# Mutating a nanobody against a Solimonas porin family protein

The target was a porin family protein from Solimonas: MNFLKSGIAAALLVGPCLAFAATPGYLDGYYTADSKLKVHVPGAGSGDDSGDGYGLRVAAPIGDTLFVAAEYQTANLDDSDTDIDQIRAGLGFMMGEQLRFGGLAEYVHLKLDAGGGDSSTPDGYGLHGRIEFAPLPAATLYGQLGYVRVSDHGSADGLEWQVGAAYNFTPMFGAFADYRSTDLKDSDNVDIKLDDVRLGLRWNFGAM

The starting nanobody, numbered sequentially along its chain: EVQLVESGGGLVQAGGSLRLSCVASGITLDKYNTAWYRQPPGNERDWVATIYFVFDIYADSVKGRFTVSRDNAKNTLYLQMNSLEPEDTATYYCWDHYYDIWGQGTLVTVSS

The two are predicted to dock like this:
Amino acid sequence: MNFLKSGIAAALLVGPCLAFAATPGYLDGYYTADSKLKVHVPGAGSGDDSGDGYGLRVAAPIGDTLFVAAEYQTANLDDSDTDIDQIRAGLGFMMGEQLRFGGLAEYVHLKLDAGGGDSSTPDGYGLHGRIEFAPLPAATLYGQLGYVRVSDHGSADGLEWQVGAAYNFTPMFGAFADYRSTDLKDSDNVDIKLDDVRLGLRWNFGAM
Amino acid sequence: EVQLVESGGGLVQAGGSLRLSCVASGITLDKYNTAWYRQPPGNERDWVATIYFVFDIYADSVKGRFTVSRDNAKNTLYLQMNSLEPEDTATYYCWDHYYDIWGQGTLVTVSS
């Protein structure tokens, strides 16, 4: 293990002077095969609902180290007929070659709409550490772990993690699968968990 | 002038139905955590049902018989009580978690 990898926290603080690697940009279109929302209210009980939907995700490099990312995701929950929309946009950095690490800071905008004036639009931010590994030139395994805070009337915050894999059938086309879990707690100790299984196709545009 | 006012209680025979209302004034009901509690005669206040955003959560003793709902335009929380049993006899209170306020209650008496 080289000395540049000995401290993940130090790597996040030192910034782009440590290592550079070119990352192609990509556009993902995906299906949310299982989007699940769970809540646990102290002193009462638990509720859950699930559904499916779709999304779009883009990441674009800025030079060798920085990147911008944006995402729109929607799902309709089956029992409540609630739409959960997410818009995320942010800036990050990645360093390394076959094994890459970095971070991402993002704006998070959620919209939960059950109709009839029952809607919630919490927004806030996410701060994530990210690791990517390319076991083959066409393949990438990735993981992300971070902190998310959102607020509308009150606030909720907690951990979010993501794991996934992508495979390029050609230099320009690939597929991916990943899982994202956001586990928040509000100021009243209500546990709020949002899990997404995502399956999609990737268009790479780094050769442009 | 901040208050919650319950109404719709009364005397009903076992197996009957009642609809309780809770109208908020001076505040807007919390989107995320509003609830119904009840206090049976001579007993402690028990949780009945909670609305947390789109989730309706019920105590086991009322599940399948009671339905909670809200009308944001009227700033009103509802409790539809069906298949009432004598054990449902209590003073029913609505509660808004954010402001931590209670209504004065409405009495429901279920006769056998």

All structures and binding effects here were computed rather than measured.

## Candidate 1: Y32W/Y52L/F55Q

With Y32W/Y52L/F55Q, binding was expected to fall far below that of the starting design. No reliable complex emerged. Originally, the binder's Tyr32 in CDR1 hydrogen-bonded to target Ser120 and Asp152. In CDR2, Tyr52 lay against target Val39, Val41 and Val190 and hydrogen-bonded to Asp186, while Phe55 covered target Leu37, Val39 and Gly47 through Asp49. Removing both CDR2 rings may have sacrificed too much nonpolar contact.

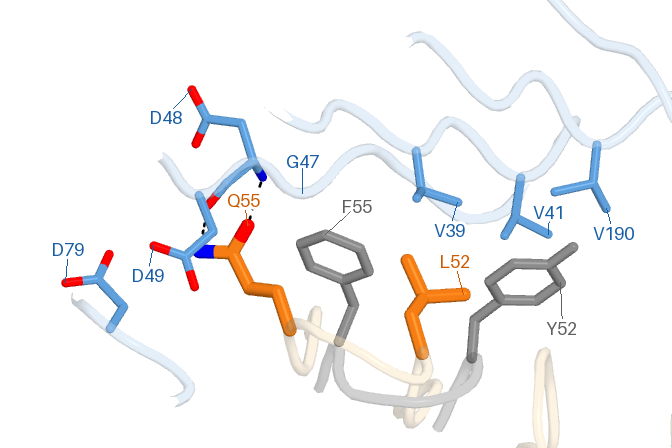
F55Q and Y52L near target Val39, Val41, Asp49 and Val190, with old side chains gray, new ones orange and target residues blue. Each close-up shows one of several predicted models, with close polar atoms joined by dashes; the description keeps to bonds found in a majority of the models.

## Candidate 2: Y32W/Y52W/F55Y

All told, Y32W/Y52W/F55Y was predicted to bind more weakly than the starting design. The binder's Trp32 still touched target Ser120 but made no hydrogen bonds, and Trp52 reached target Ile192 while losing Val41 and Asp186. Binder Tyr55 hydrogen-bonded to target Asp49 and Ser80 but left Val39, Gly47 and Asp48. The new bonds apparently did not cover the combined losses.

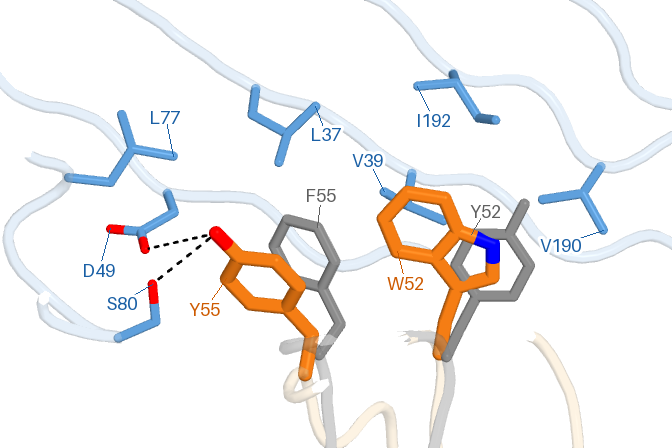
F55Y and Y52W near target Val39, Asp49, Ser80 and Ile192.

## Candidate 3: K31I/H97K

Judged against the starting design, K31I/H97K had a firmer predicted hold, and it became the current lead. The binder's Ile31 in CDR1 only grazed target Asp118 and Ser119, giving up Lys31's hydrogen bond to the Ser119 backbone. In CDR3, Lys97 stayed against target Asp188 without His97's hydrogen bond. Binder Phe53 also traded target Ser119 and Ser120 for Thr82. These contacts did not explain the gain, and neither mutation could be credited alone.

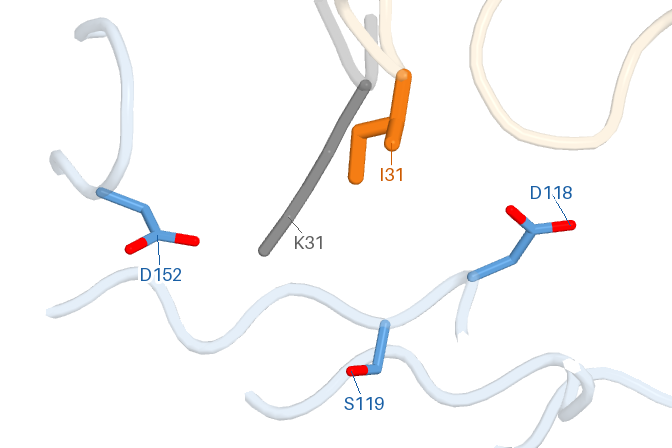
K31I beside target Asp118, Ser119 and Asp152.

## Candidate 4: F55Y

Swapping in F55Y left a far weaker predicted binder than the current lead, with no trustworthy placement on the target. The added hydroxyl may have been awkward to fit where the binder's Phe55 met target Leu37, Val39 and the Gly47 stretch. Tyr55 had found a position in candidate 2, but with different neighbors and without that full footprint.

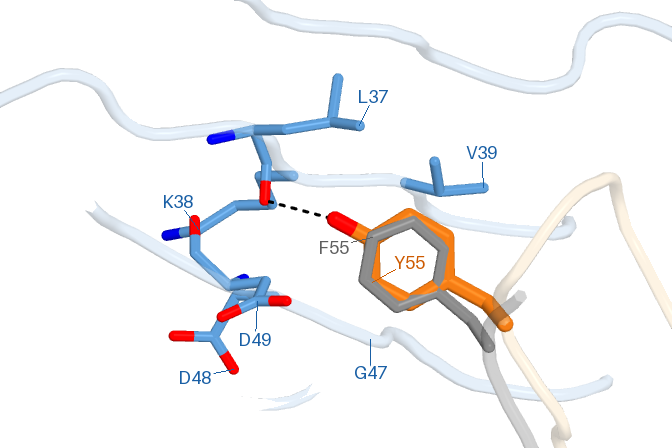
F55Y near target Leu37, Val39, Gly47 and Asp49.

## Candidate 5: Y32N/F55W

Introducing Y32N/F55W brought a steep decline in predicted binding from the current lead. The complex was too uncertain to read contacts from. The binder's Asn32 may have been too short to replace Tyr32 at target Ser120, or Trp55 too bulky for the site Phe55 had filled.

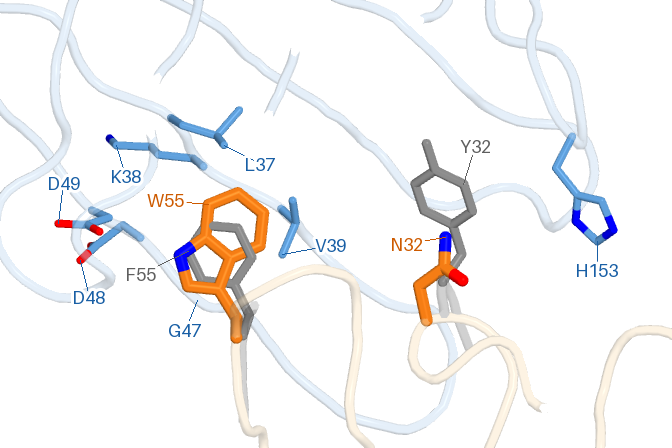
F55W and Y32N, laid onto the earlier design's pose, near target Leu37, Val39, Asp49 and His153.

## Candidate 6: F53M

Once F53M was in place, binding was expected to decrease relative to the current lead. The binder's Phe53 in CDR2 had spanned target Thr82 and Leu112, whereas Met53 kept only Leu112. Binder Val54 also lost target Ser80, and framework Asn72 lost its hydrogen bond to the target's Gly116 backbone. A rigid ring probably braced this area better than a flexible chain.

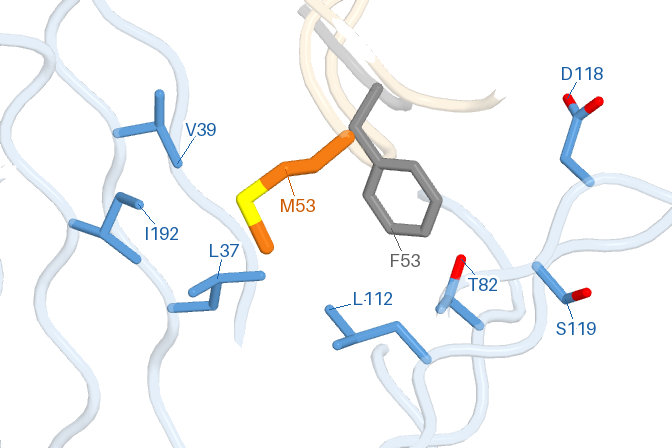
F53M near target Thr82, Leu112 and Asp118.

## Candidate 7: Y32Q/N33I/T50F

Overall, Y32Q/N33I/T50F bound far more weakly than the current lead in the prediction. The binder's Gln32 left target Ser120 for His153, Ile33 remained as peripheral as Asn33, and Phe50 pressed against target Ala44, which Thr50 had only brushed. The whole binder shifted, pulling its Tyr52 off target Val41 and its Phe53 off Thr82 and Leu112. Contacts gained elsewhere seemingly could not compensate.

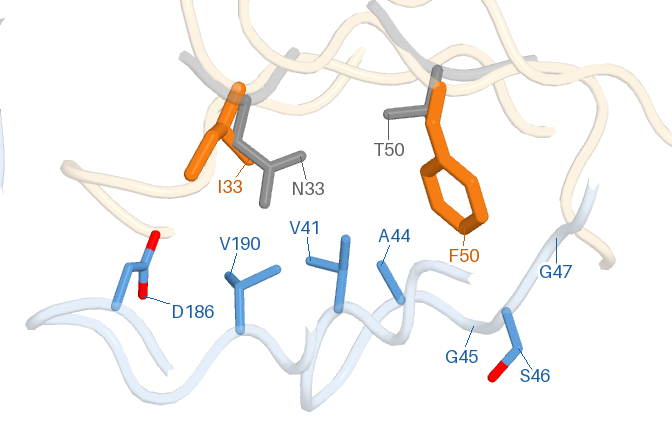
T50F and N33I, with the old binder laid onto the new pose, near target Val41, Ala44 and Val190.

## Candidate 8: Y32S

Against the current lead, the modelled hold of Y32S was much looser. The binder's Tyr32 had both rested on and hydrogen-bonded to target Ser120, while Ser32 made no lasting contact. Serine also has a hydroxyl, so the missing ingredients were probably reach and ring surface.

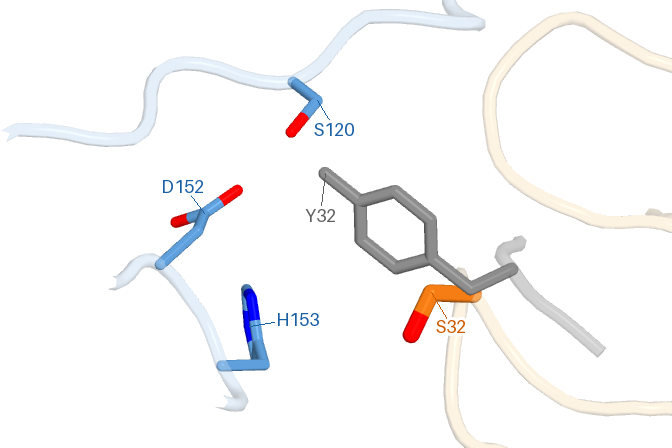
Y32S near target Ser120, Asp152 and His153.

## Candidate 9: Y52V/I57L

Substituting Y52V/I57L made the nanobody a much weaker predicted binder than the current lead. Its Leu57 in CDR2 matched Ile57's contacts with target Val41, Gly45 and Ser46. Its Val52, however, kept only target Val39, losing Val41, Val190 and the Asp186 hydrogen bond. That made position 52 the likelier cause, despite a new salt bridge from binder Lys97 to target Asp188.

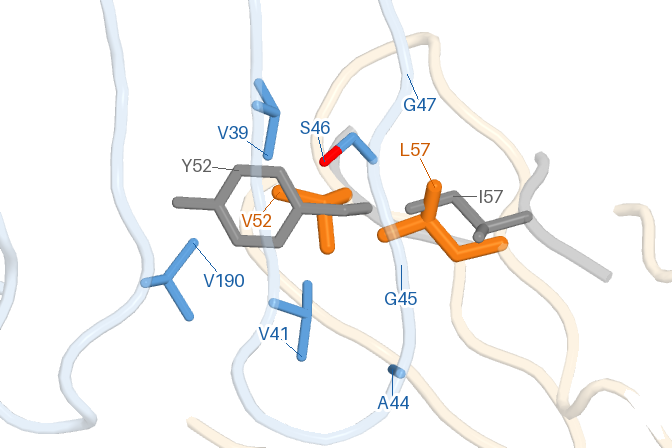
I57L and Y52V near target Val39, Val41, Gly45 and Val190.

## Candidate 10: I57F

Introducing I57F gave an improvement in predicted binding, making this the current lead. The binder's Phe57 kept target Val41, Gly45 and Ser46 and added Ala44 and Gly47. Such small residues leave a strand's backbone exposed, which plausibly suited a flat ring. Binder Asn33 also gained a hydrogen bond to target Asp188, and Phe53 reached target Ala114.

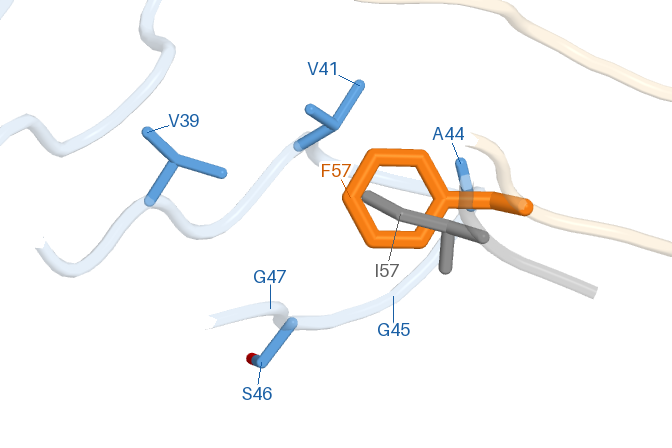
I57F beside target Val41 and Ala44 through Gly47.

## Candidate 11: Y32F/F57R

With Y32F/F57R, binding was expected to drop sharply from the current lead. No dependable binding position was found. The binder's Phe32 lacked the hydroxyl that had bonded to target Ser120, and Arg57 put a flexible, charged chain where a ring had covered an uncharged target surface. Either could have contributed.

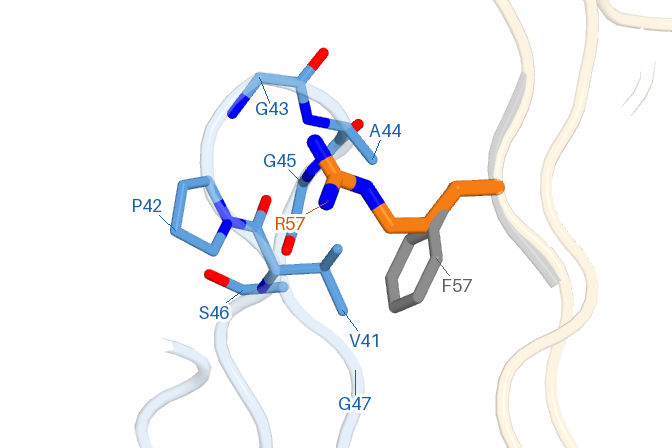
F57R, laid onto the earlier design's pose, near target Val41 and Ala44 through Gly47.

## Candidate 12: T50R/Y52I/Y98L

All told, T50R/Y52I/Y98L was predicted to bind far more weakly than the current lead. The binder's Arg50 only skimmed target Asp188, and Ile52 kept target Val39 and Val190 but lost Val41 and Asp186. In CDR3, Leu98 touched target Asp152 and His153 without Tyr98's hydrogen bond to the His153 backbone. Binder Tyr32 and Asn33 lost their hydrogen bonds too, suggesting that the damage was spread widely.

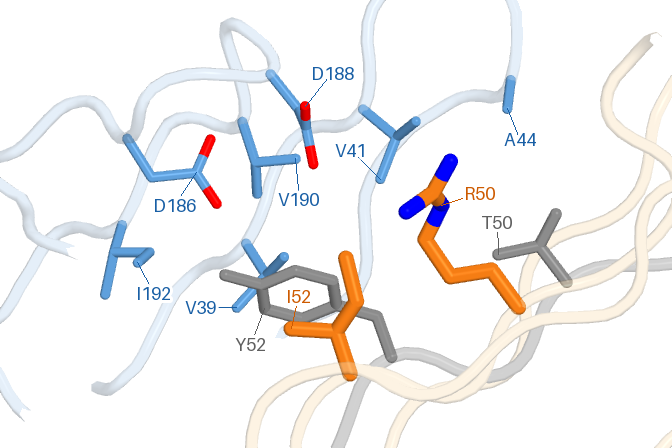
Y52I and T50R near target Val39, Val41, Asp186, Asp188 and Val190.

## Candidate 13: Y32W/N33Y/Y99H

Judged against the current lead, Y32W/N33Y/Y99H had a firmer predicted hold and took its place. The binder's Trp32 stayed on target Ser120 without the hydrogen bond. Its Tyr33 exchanged Asn33's bond to target Asp188 for broader contact with Val41, Asp188 and Val190, while His99 gave up Tyr99's grip on target His153. Covering the valines was the most plausible benefit, though these mutations were not separated here.

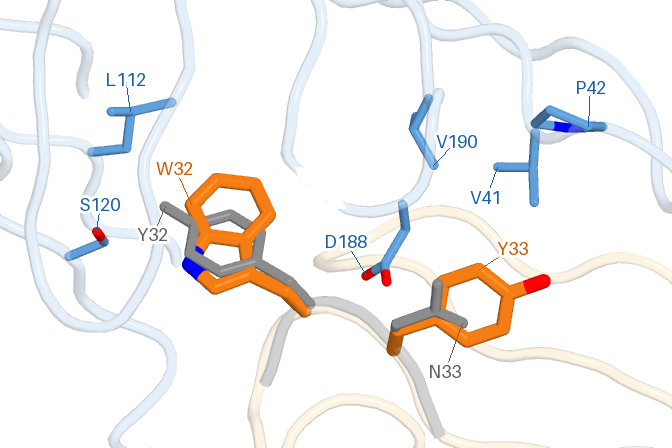
N33Y and Y32W near target Val41, Ser120, Asp188 and Val190.

## Candidate 14: Y52R/F57Y

Swapping in Y52R/F57Y left a far weaker predicted binder than the current lead, and no credible complex. The binder's Arg52 brought a charge to the target valines that Tyr52 had covered, probably a poor match even with Asp186 nearby. The effect of the hydroxyl on binder Tyr57 could not be distinguished.

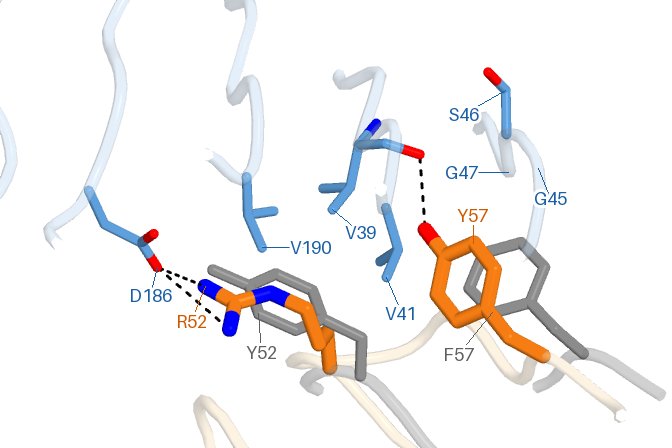
F57Y and Y52R near target Val39, Val41, Gly45 and Asp186.

## Candidate 15: W32V/F57H/Y98N

Introducing W32V/F57H/Y98N produced a large decline in predicted binding from the current lead. The binder could not be placed with confidence. Smaller or more polar side chains replaced its rings at target Ser120, the Val41 to Ser46 surface and His153, likely weakening several anchors together.

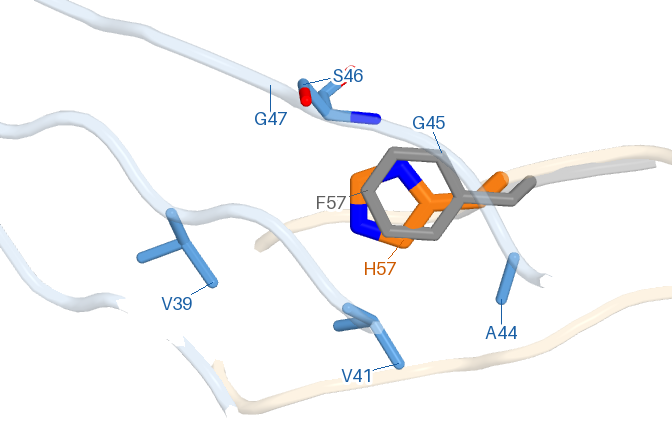
F57H near target Val41 and Ala44 through Gly47.

## Candidate 16: V54I/K97R

Once V54I/K97R was in place, binding was expected to stay about level with the current lead, which was retained. The binder's Ile54 touched target Ser80 just as Val54 had. Its Arg97 added a salt bridge to the existing contact with target Asp188, but charge pairs can yield little when water competes for both partners.

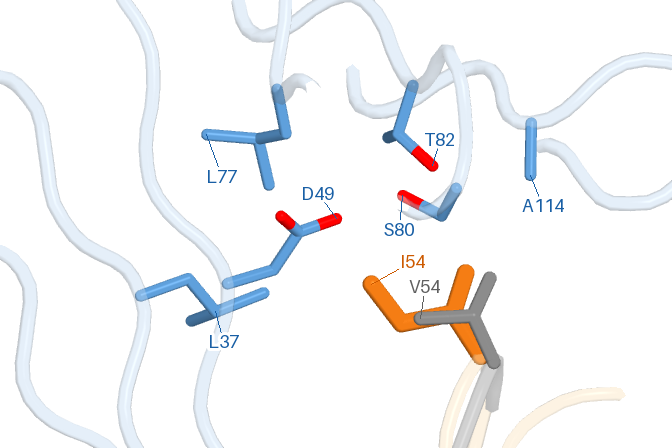
V54I near target Leu77, Ser80 and Thr82.

## Candidate 17: Y33K

Overall, Y33K was predicted to bind more weakly than the current lead. The binder's Lys33 formed a salt bridge with target Asp188 but lost Tyr33's contact with Val41 and Val190. This single mutation suggested that covering the valines mattered more than pairing the charge.

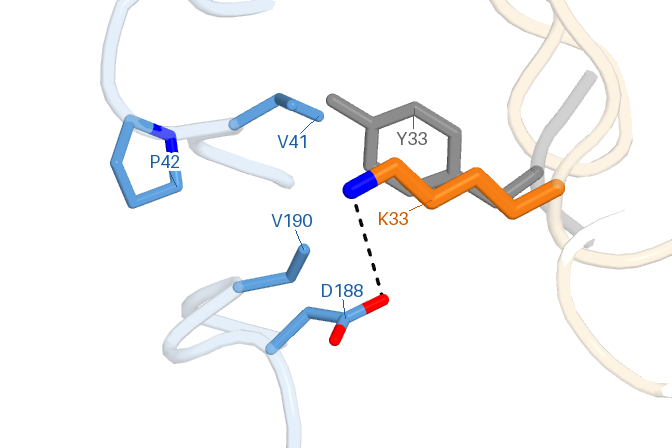
Y33K near target Val41, Asp188 and Val190.

## What the predictions favored

Candidate 13 was the best overall, carrying K31I/Y32W/N33Y/I57F/H97K/Y99H, with a confidently modelled interface and far stronger predicted binding than the start.

Final sequence: EVQLVESGGGLVQAGGSLRLSCVASGITLDIWYTAWYRQPPGNERDWVATIYFVFDFYADSVKGRFTVSRDNAKNTLYLQMNSLEPEDTATYYCWDKYHDIWGQGTLVTVSS

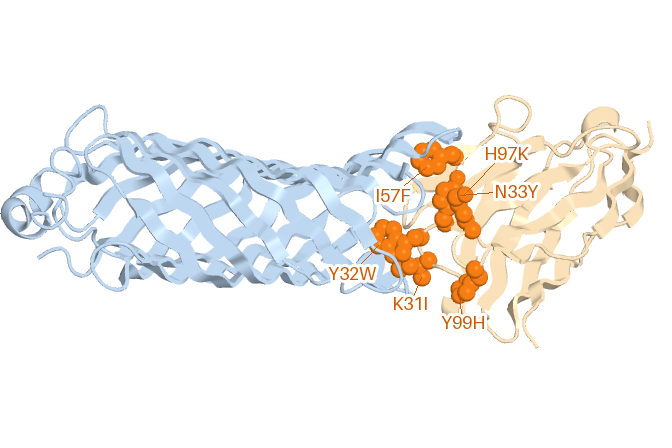
The final complex, with the target pale blue, the binder pale orange and side chains differing from the start as orange spheres.

The predictions favored aromatic rings over the target's valines and small strand residues. On the binder, that meant Tyr33 and Tyr52 at target Val41 and Val190, with Tyr52 also bonding to Asp186. It also meant Phe53 at target Thr82 and Leu112, Phe55 at Leu37 and Val39, and Phe57 along Ala44 to Ser46.

Binder position 32 appeared to need a large ring, Tyr or Trp, at target Ser120, while position 97 accepted Lys or Arg beside target Asp188. Binder Tyr98 held target His153, and framework Arg70 and Asn72 engaged target Asp118, though their contributions were never isolated.

The predictions argued against shrinking binder residue 32, replacing Phe53 with a flexible chain, adding a hydroxyl to Phe55 or trading Tyr33 for a salt bridge. Every candidate that replaced Tyr52 also had weaker predicted binding, although always alongside other mutations.